Editing an antibody Fv against a Parcubacteria carrier domain

The target is a carrier domain-containing protein from the Parcubacteria group, possibly one domain of it: MKDAEVKLRKLLSDILKIAPDTITDDTSPETTESWDSFNGLMIAAELEKTYQVEFTMDEIITTKNVGDIKKNLRNHHIDI

The starting Fv, with its heavy chain (HC) and light chain (LC) each numbered sequentially, is: VH: EVQLVESGGGLVQPGGSLRLSCAASGYTFTDYHMHWVRQAPGKGLEWIGGIDPDLGLSIFSPKFKGRFTISADTSKNTAYLQMNSLRAEDTAVYYCARSKSGFIFAYWGQGTLVTVSS VL: DIQMTQSPSSLSASVGDRVTITCRASSSIGGKYVHWYQQKPGKAPKLLIYSASTLQSGVPSRFSGSRSGTDFTLTISSLQPEDFATYYCQQDYYPPTFGQGTKVEIK

Structure prediction before any mutation:
Amino acid sequence: MKDAEVKLRKLLSDILKIAPDTITDDTSPETTESWDSFNGLMIAAELEKTYQVEFTMDEIITTKNVGDIKKNLRNHHIDI
Amino acid sequence: EVQLVESGGGLVQPGGSLRLSCAASGYTFTDYHMHWVRQAPGKGLEWIGGIDPDLGLSIFSPKFKGRFTISADTSKNTAYLQMNSLRAEDTAVYYCARSKSGFIFAYWGQGTLVTVSS
Amino acid sequence: DIQMTQSPSSLSASVGDRVTITCRASSSIGGKYVHWYQQKPGKAPKLLIYSASTLQSGVPSRFSGSRSGTDFTLTISSLQPEDFATYYCQQDYYPPTFGQGTKVEIK
Repeated sequence: MKDAEVKLRKLLSDILKIAPDTITDDTSPETTESWDSFNGLMIAAELEKTYQVEFTMDEIITTKNVGDIKKNLRNHHIDI
Repeated sequence: EVQLVESGGGLVQPGGSLRLSCAASGYTFTDYHMHWVRQAPGKGLEWIGGIDPDLGLSIFSPKFKGRFTISADTSKNTAYLQMNSLRAEDTAVYYCARSKSGFIFAYWGQGTLVTVSS
Repeated sequence: DIQMTQSPSSLSASVGDRVTITCRASSSIGGKYVHWYQQKPGKAPKLLIYSASTLQSGVPSRFSGSRSGTDFTLTISSLQPEDFATYYCQQDYYPPTFGQGTKVEIK
């Protein structure tokens, strides 16, 4: 597992209060009760801090799950 | 019974600082987000920011970023609002509120009055 | 920021009247989740309705909420003496913002 993916799983686990090994590319606000509007904003802020990236509005609006987060990070040249 | 009790309000000069406290009881403090909301006299409600007390991480309304900070002490079940560089327009009743989920403010304290005046 | 515009700003009504308060979100992004609060003078707000139409526990069933696009409605089916208060809507997007309030007064 790449270092960037280990960081992502820990970030999501800490904020969402779920075990890191339960996180899949399909994990989403619709599958995860703790992924509410507050935690969604916390995730976005902590992603930008952790990976030192700034997401575009289009990336934010079109993000539906963890797979989309990984895609956005790859678009910002993160090896994940 | 969920209870939230704000304290620390009072009269402060423009440019001054003040720290408000929100003592929480009747629930597991680290399981829920805590928020600060204010209401100027005769005016509506304005969200300031919120905190995950377990992680110590906070989010603010863009209006208040840089002047206000939010913190929590889990050993005292207490959240804090530190207000700096206070202005007359910061005069308001300050409430803490515990969200049910997201920004659903299900429980509120009675509020504490902050008056910023020369 | 998403603005929440309430109408009317005030109204006068009698006990037993049906009361309707409307709140409009300035953007469809913010119009998905709206919550309603009641506030009496000198008291904190009290949550009535969350997520447009879900009644908060302990709130009387005469209160209801509905959505049509970016328009949200709080309805009191038969106004009671304890319902004279100011009502606020609140959108749940970032940053959460409140309407300016609707004062419901006795006629």

Every structure and outcome here is computed, and nothing said about binding has been measured.

Design 1. HC L57, in CDR-H2, rests against target M42 and E46. With the starting Fv as the template, what does HC L57I do? Prediction: the edit is disfavored by the calculation, and the template stays. I57 reaches the same residues, but HC D52 gives up its salt bridge to target K17 and settles against M42. Isoleucine branches closer to the backbone than leucine, which may nudge the loop out of position.

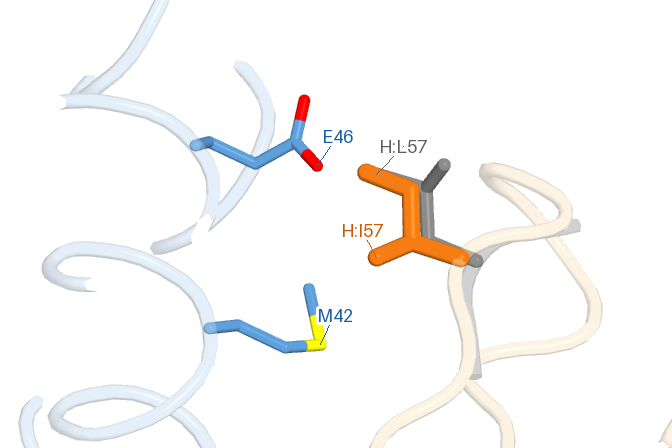
HC L57I beside target M42 and E46, with the old side chain in gray, the new one in orange and target residues in blue. The close-ups each come from a single predicted structure, whose polar contacts are dashed; the description keeps to bonds found in a majority of the models.

Design 2. HC L55, in the same loop, lies against target D14 and I15. How does a polar ring fare there, in HC L55H? Prediction: the edit is harmless but brings no gain, so it is not kept. H55 touches target M42 instead, and HC H33 loses its hydrogen bond to target N39. The new packing may offset the losses, or those contacts may matter little.

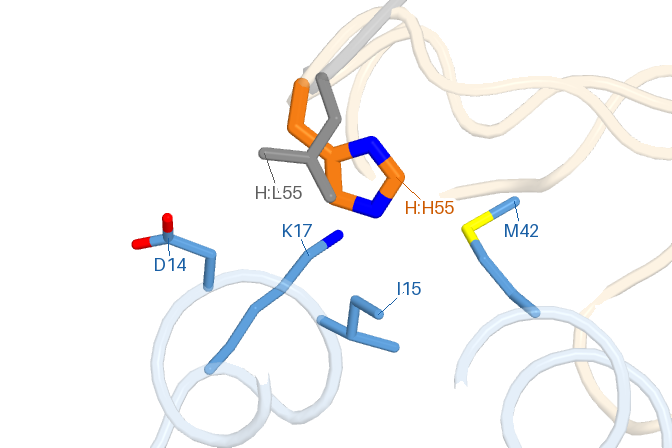
HC L55H with target D14, I15, K17 and M42.

Design 3. HC F103, in CDR-H3, covers target S37, F38 and L41. What follows when HC F103I replaces the ring with a smaller aliphatic side chain? Prediction: the modelled interface improves, and this design becomes the template. I103 keeps S37 and F38 but no longer reaches L41. HC D52 now leans on target F38 and HC L55 on target K17, while the D52 salt bridge and the hydrogen bond from HC H33 to target N39 disappear. A compact hydrophobic residue may let the loops seat better around F38, outweighing the lost polar contacts.

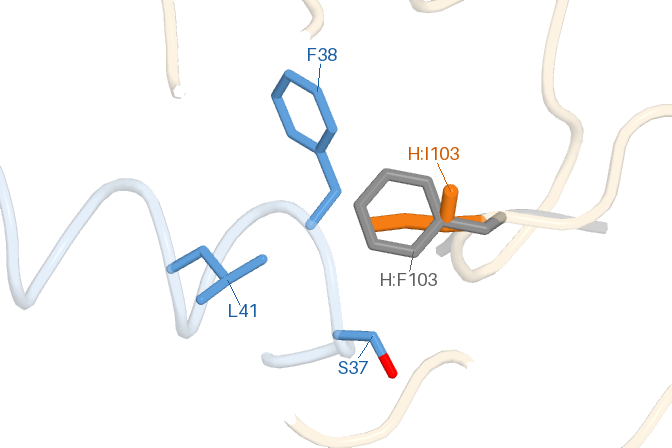
HC F103I with target S37, F38 and L41.

Design 4. HC G102, next door, hydrogen-bonds to target D36 through its backbone. What happens when it acquires a long polar side chain, in HC G102Q? Prediction: the edit is computed to be unfavorable and is dropped. Q102 only grazes D36 and S37, and the backbone bond is gone. HC S101 gains contact with D36 and HC I103 a backbone bond to S37, but LC D92 loses its backbone bond to S37 and HC L55 leaves target I15. Glutamine seems to disturb the loop without anchoring itself.

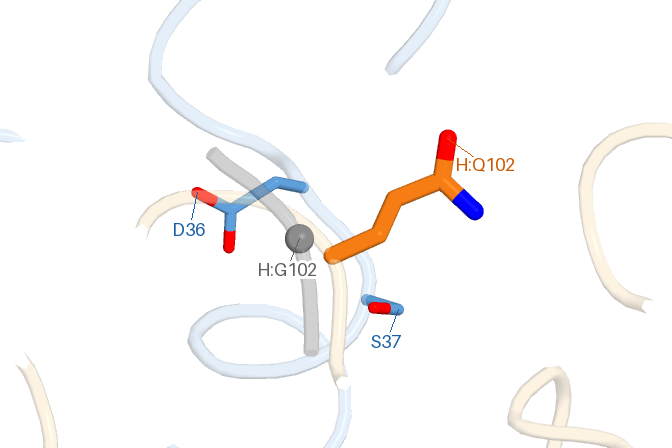
HC G102Q with target D36 and S37.

Design 5. HC D52, in CDR-H2, sits against target F38 in the template. What does an aromatic residue make of that neighbor, in HC D52F? Prediction: the modelled interface deteriorates sharply, and D52 stays. F52 lies against target K17 rather than F38. HC H33 recovers its bond to target N39, but HC L55 loses K17 and HC I103 loses target S37. The ring is probably too bulky for the space, and it also removes a negative charge near the lysine.

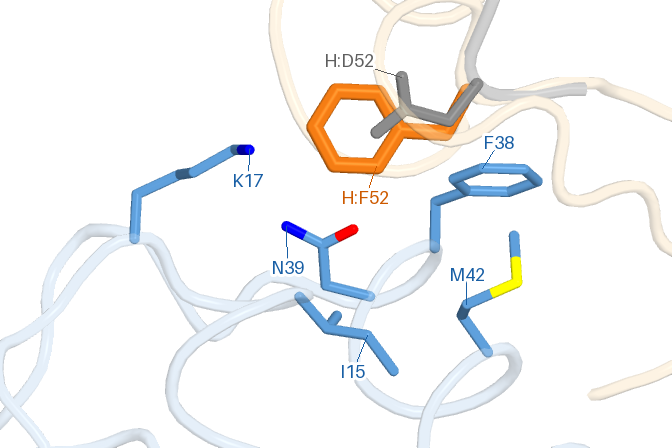
HC D52F with target I15, K17, F38, N39 and M42.

Design 6. HC I51 has only glancing contact with target F38. How does the same aromatic side chain do here, in HC I51F? Prediction: the calculation is indifferent, and the template is unchanged. F51 is just as marginal to F38, and HC L55 slips off target K17. This side chain likely points away from the interface, so added bulk buys nothing.

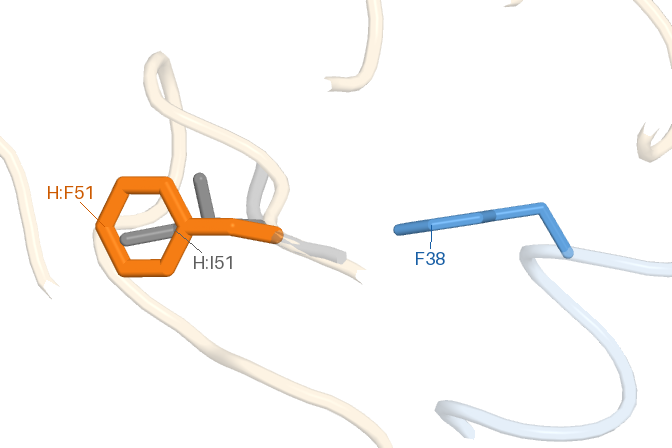
HC I51F with target F38.

Design 7. HC G102 still makes its backbone hydrogen bond to target D36. What comes of stiffening the loop with HC G102P? Prediction: the edit is strongly disfavored and is discarded. P102 scarcely meets D36, although HC S101 moves against it, and HC L55 loses target K17. Proline has no backbone NH to donate and restricts the chain's shape, either of which could explain the missing bond. Both proline and glutamine lose that bond, which suggests it matters.

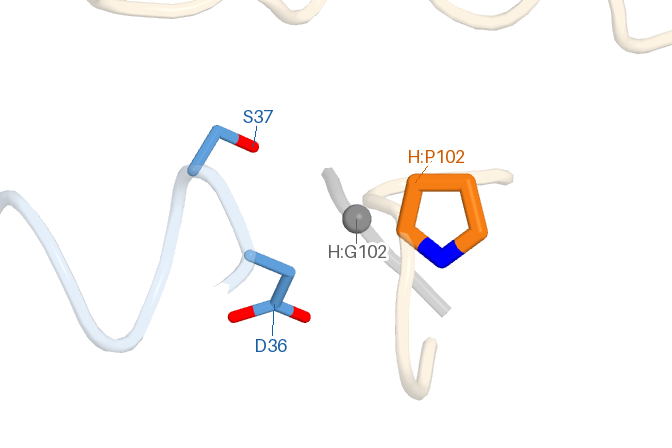
HC G102P with target D36 and S37.

Design 8. HC S101 barely reaches target D36, while HC G102 holds it through the backbone. What is the effect of HC S101K/G102N? Prediction: the pair is helpful, and the design becomes the template. K101 lies along D36 and hydrogen-bonds to the backbone of target E33. N102 keeps the backbone bond to D36, nestles against target S37, and bonds to both its backbone and side chain. HC I103 trades packing on S37 for a backbone bond to it, and HC L55 leaves target K17. Lysine suits an acidic patch, and the short amide of asparagine suits a serine, but this design alone cannot divide the credit.

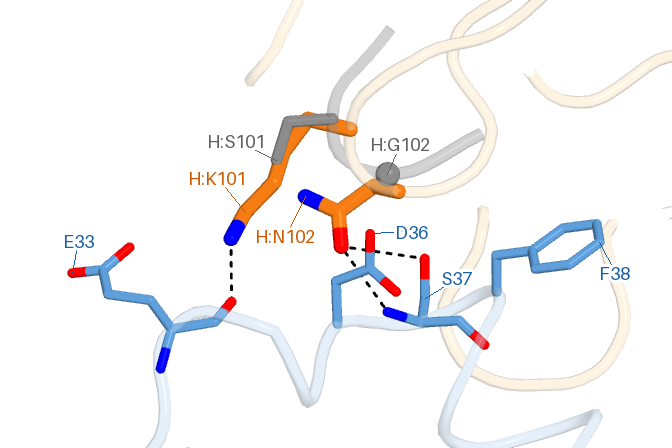
HC S101K/G102N with target E33, D36, S37 and F38.

Design 9. HC K101 now touches target D36 and bonds to the backbone of target E33. How does the template respond to HC K101P? Prediction: the edit is neutral and is not carried forward. P101 loses the E33 bond and hardly touches D36, at no evident cost. The lysine's contacts therefore appear dispensable, and proline is tolerated here although it is not at the next position.

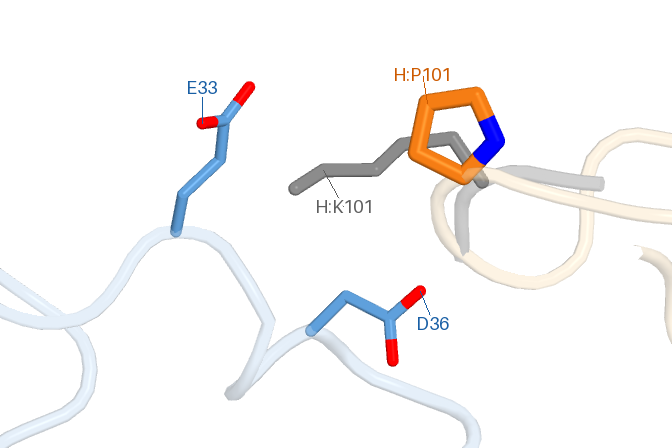
HC K101P with target E33 and D36.

Design 10. HC H33, in CDR-H1, presses on target F38, and LC P96, in CDR-L3, just brushes target L41. What do the aliphatic replacements HC H33M/LC P96I achieve? Prediction: the pair is very harmful and is rejected. The calculation cannot place the Fv on the target with confidence, so there are no new contacts to interpret. Methionine may fit poorly against F38, or losing the proline may reshape CDR-L3, and neither edit can be blamed alone.

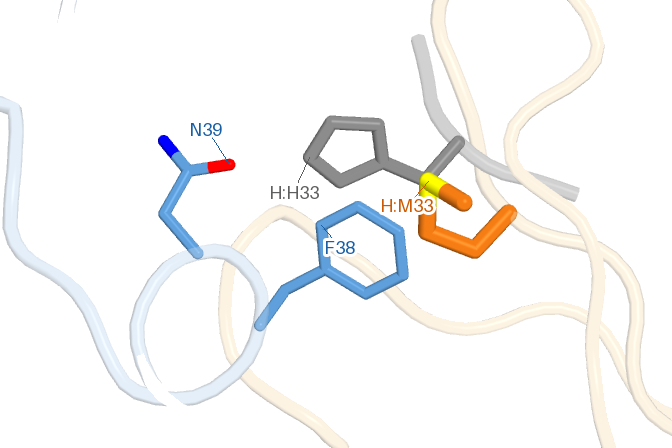
HC H33M with target F38 and N39.

Design 11. HC D52 contacts target F38, and LC Y94, in CDR-L3, contacts target L41. What results from making both more hydrophobic, with HC D52L/LC Y94F? Prediction: the calculation disfavors the pair, and the template stands. L52 touches F38 and M42, while F94 lies on target M57, I60 and I61 instead of L41. These contacts look chemically well matched and do not explain the result. Design 5 makes the loss of the aspartate a suspect, but the LC edit may also contribute.

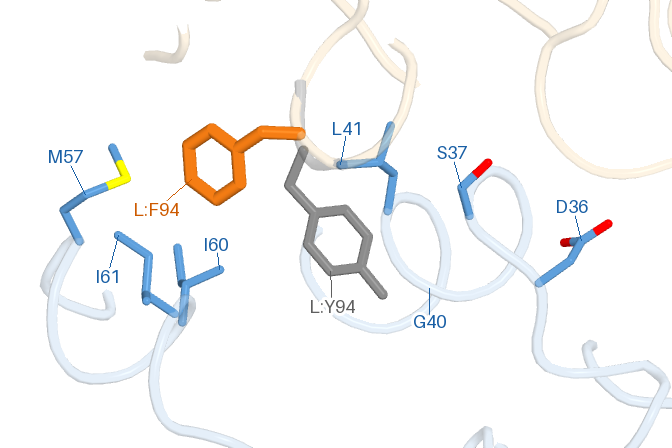
LC Y94F with target D36, S37, G40, L41, M57, I60 and I61.

Design 12. LC P95, also in CDR-L3, is barely within reach of target L41. What happens with LC P95F? Prediction: the edit is computed to be favorable, giving a new template. F95 packs against L41 and LC Y93 gains contact with target I61, while LC D92 loses its backbone bond to target S37. The ring probably covers hydrophobic surface that proline leaves open, including the leucine that HC I103 does not reach.

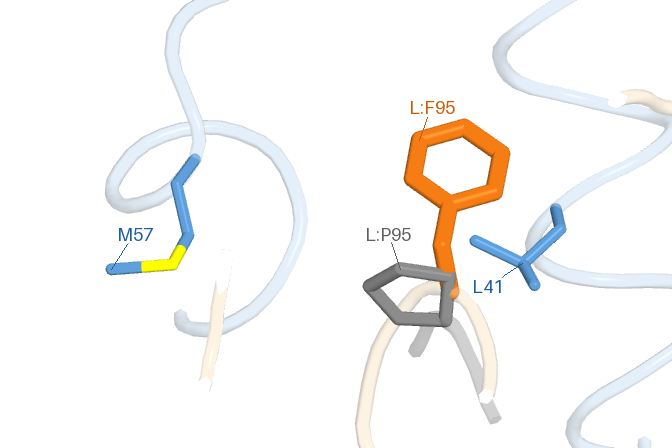
LC P95F with target L41 and M57.

Design 13. HC G50, at the start of CDR-H2, makes only faint contact with target F38. What does adding a ring do here, in HC G50Y? Prediction: the edit is computed to be highly unfavorable and is left behind. No reliable arrangement of the complex emerges. A plausible reason is that glycine leaves room for F38 and the HC side chains around it, and tyrosine crowds that space.

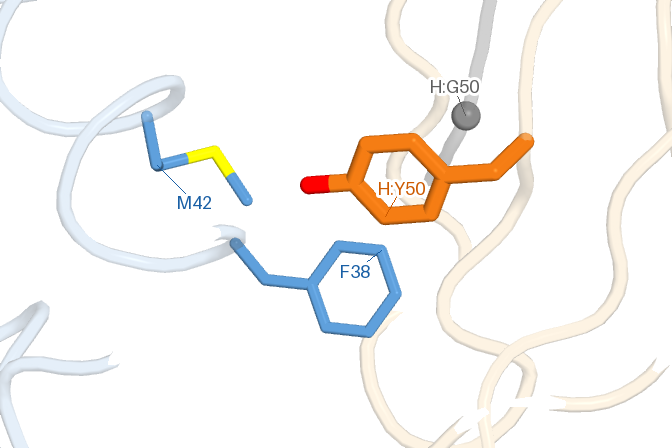
HC G50Y with target F38 and M42.

Design 14. HC L55 lies on target I15 and K17 in the current template. How does the shorter side chain of HC L55V compare? Prediction: the modelled interface is about as good as before, and leucine is retained. V55 only skims D14 and K17, but HC D52 regains its salt bridge to K17 and HC D54 packs against that lysine. The aspartates may compensate, though the similar result with histidine suggests this position is simply permissive.

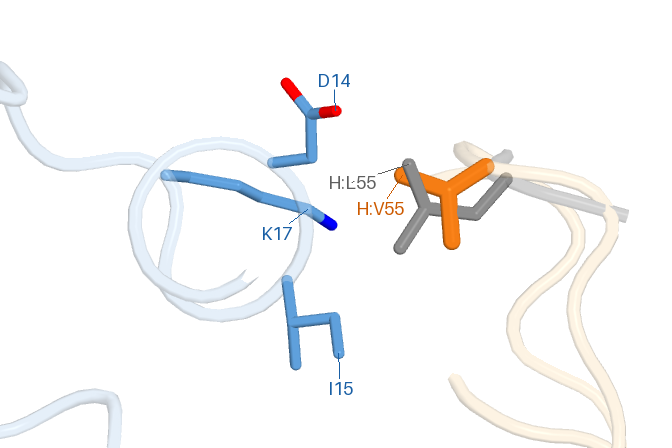
HC L55V with target D14, I15 and K17.

Design 15. HC I59 spans target F38, L41 and M42. What does removing one carbon do, in HC I59V? Prediction: the edit is harmless, with no advantage to carry forward. V59 reaches the same residues. A branched hydrophobic side chain of either size seems sufficient for this nonpolar face of the helix.

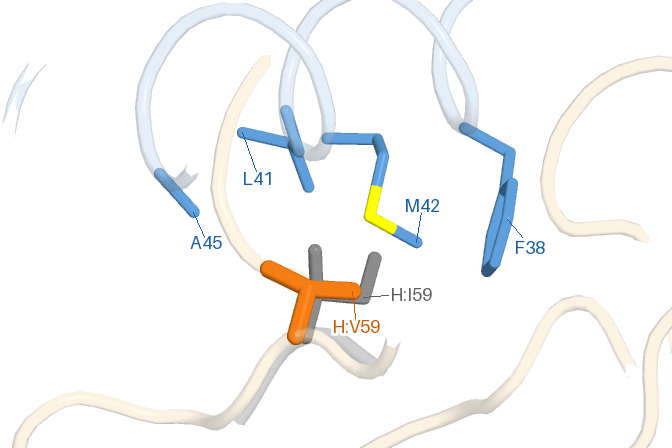
HC I59V with target F38, L41, M42 and A45.

Design 16. HC H33 rests on target F38, and HC N102 hydrogen-bonds to target D36 and S37. What is the outcome of HC H33I/N102H? Prediction: the pair is neither favored nor disfavored, and the template holds. I33 still meets F38, and H102 reproduces the asparagine's hydrogen bonds while also packing on D36. HC D52 loses F38, HC L55 loses target I15, and HC K101 loses its bond to target E33. Histidine, which can donate and accept hydrogen bonds, appears able to stand in for asparagine, although opposing effects of the two edits could cancel.

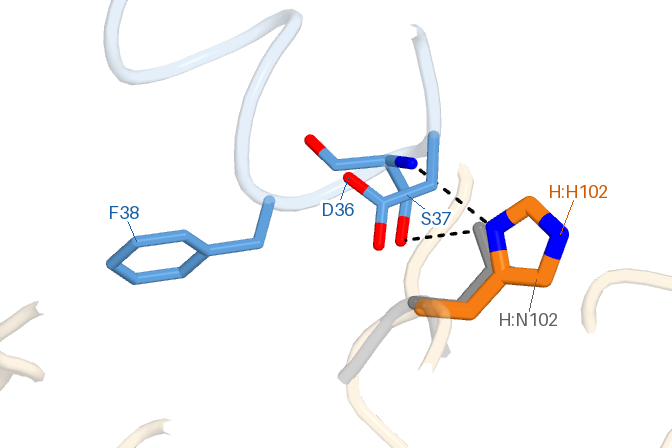
HC N102H with target D36, S37 and F38.

Design 17. HC K101 lies on target D36 and reaches the backbone of target E33. What happens when HC K101S restores the starting residue? Prediction: the calculation finds little difference, and K101 stays. S101 lacks the E33 bond and has minimal contact with D36. Since both serine and proline can replace the lysine, the gain in design 8 most likely comes from HC G102N.

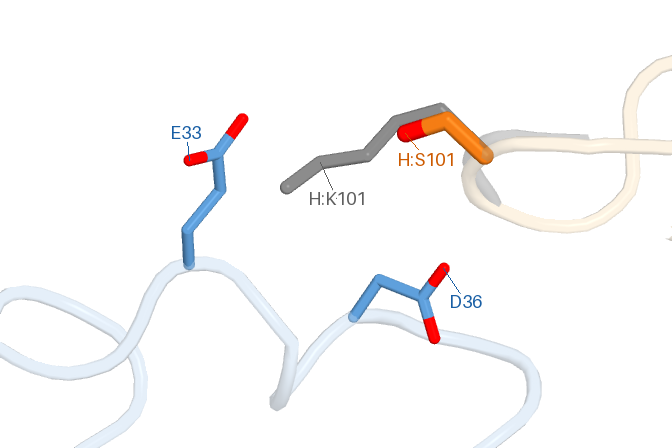
HC K101S with target E33 and D36.

The best design overall is design 12, which carries HC S101K/G102N/F103I and LC P95F. The calculation favors it over the starting Fv by a wide margin and models its interface with confidence.

Its sequence is: VH: EVQLVESGGGLVQPGGSLRLSCAASGYTFTDYHMHWVRQAPGKGLEWIGGIDPDLGLSIFSPKFKGRFTISADTSKNTAYLQMNSLRAEDTAVYYCARSKKNIIFAYWGQGTLVTVSS VL: DIQMTQSPSSLSASVGDRVTITCRASSSIGGKYVHWYQQKPGKAPKLLIYSASTLQSGVPSRFSGSRSGTDFTLTISSLQPEDFATYYCQQDYYFPTFGQGTKVEIK

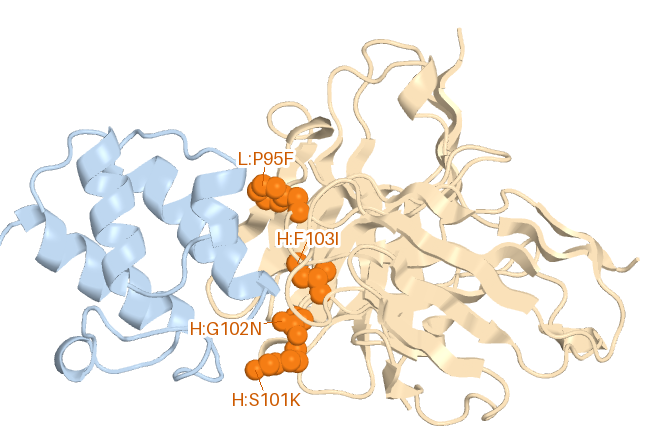
The final complex, with the target in pale blue, the binder in pale orange and side chains that differ from the start as orange spheres.

The predictions favor a binder that surrounds target F38 without crowding it. HC H33, H35, D52, I59 and I103 do this, with isoleucine preferred to phenylalanine at HC 103, and isoleucine or valine serving at HC 59. Further along the target helix, leucine is preferred to isoleucine at HC 57, against M42 and E46. Target L41 rewards the large hydrophobic ring of LC F95, while LC Y93 and Y94 together cover target M57, I60 and I61 in the final model.

At target D36 and S37, the predictions favor polar partners. HC 102 does best with a residue that keeps the backbone bond to D36 and also bonds to S37, namely asparagine or possibly histidine, and LC D92 and the HC I103 backbone also bond to S37. HC D54 supplies a salt bridge to target K17, while HC 51, 55 and 101 tolerate the substitutions tried without gaining from them.

The calculation argues against aromatic bulk at HC 50 or 52 and against glutamine or proline at HC 102. It also disfavors the pairs HC H33M/LC P96I and HC D52L/LC Y94F, although the responsible edit in each remains unknown.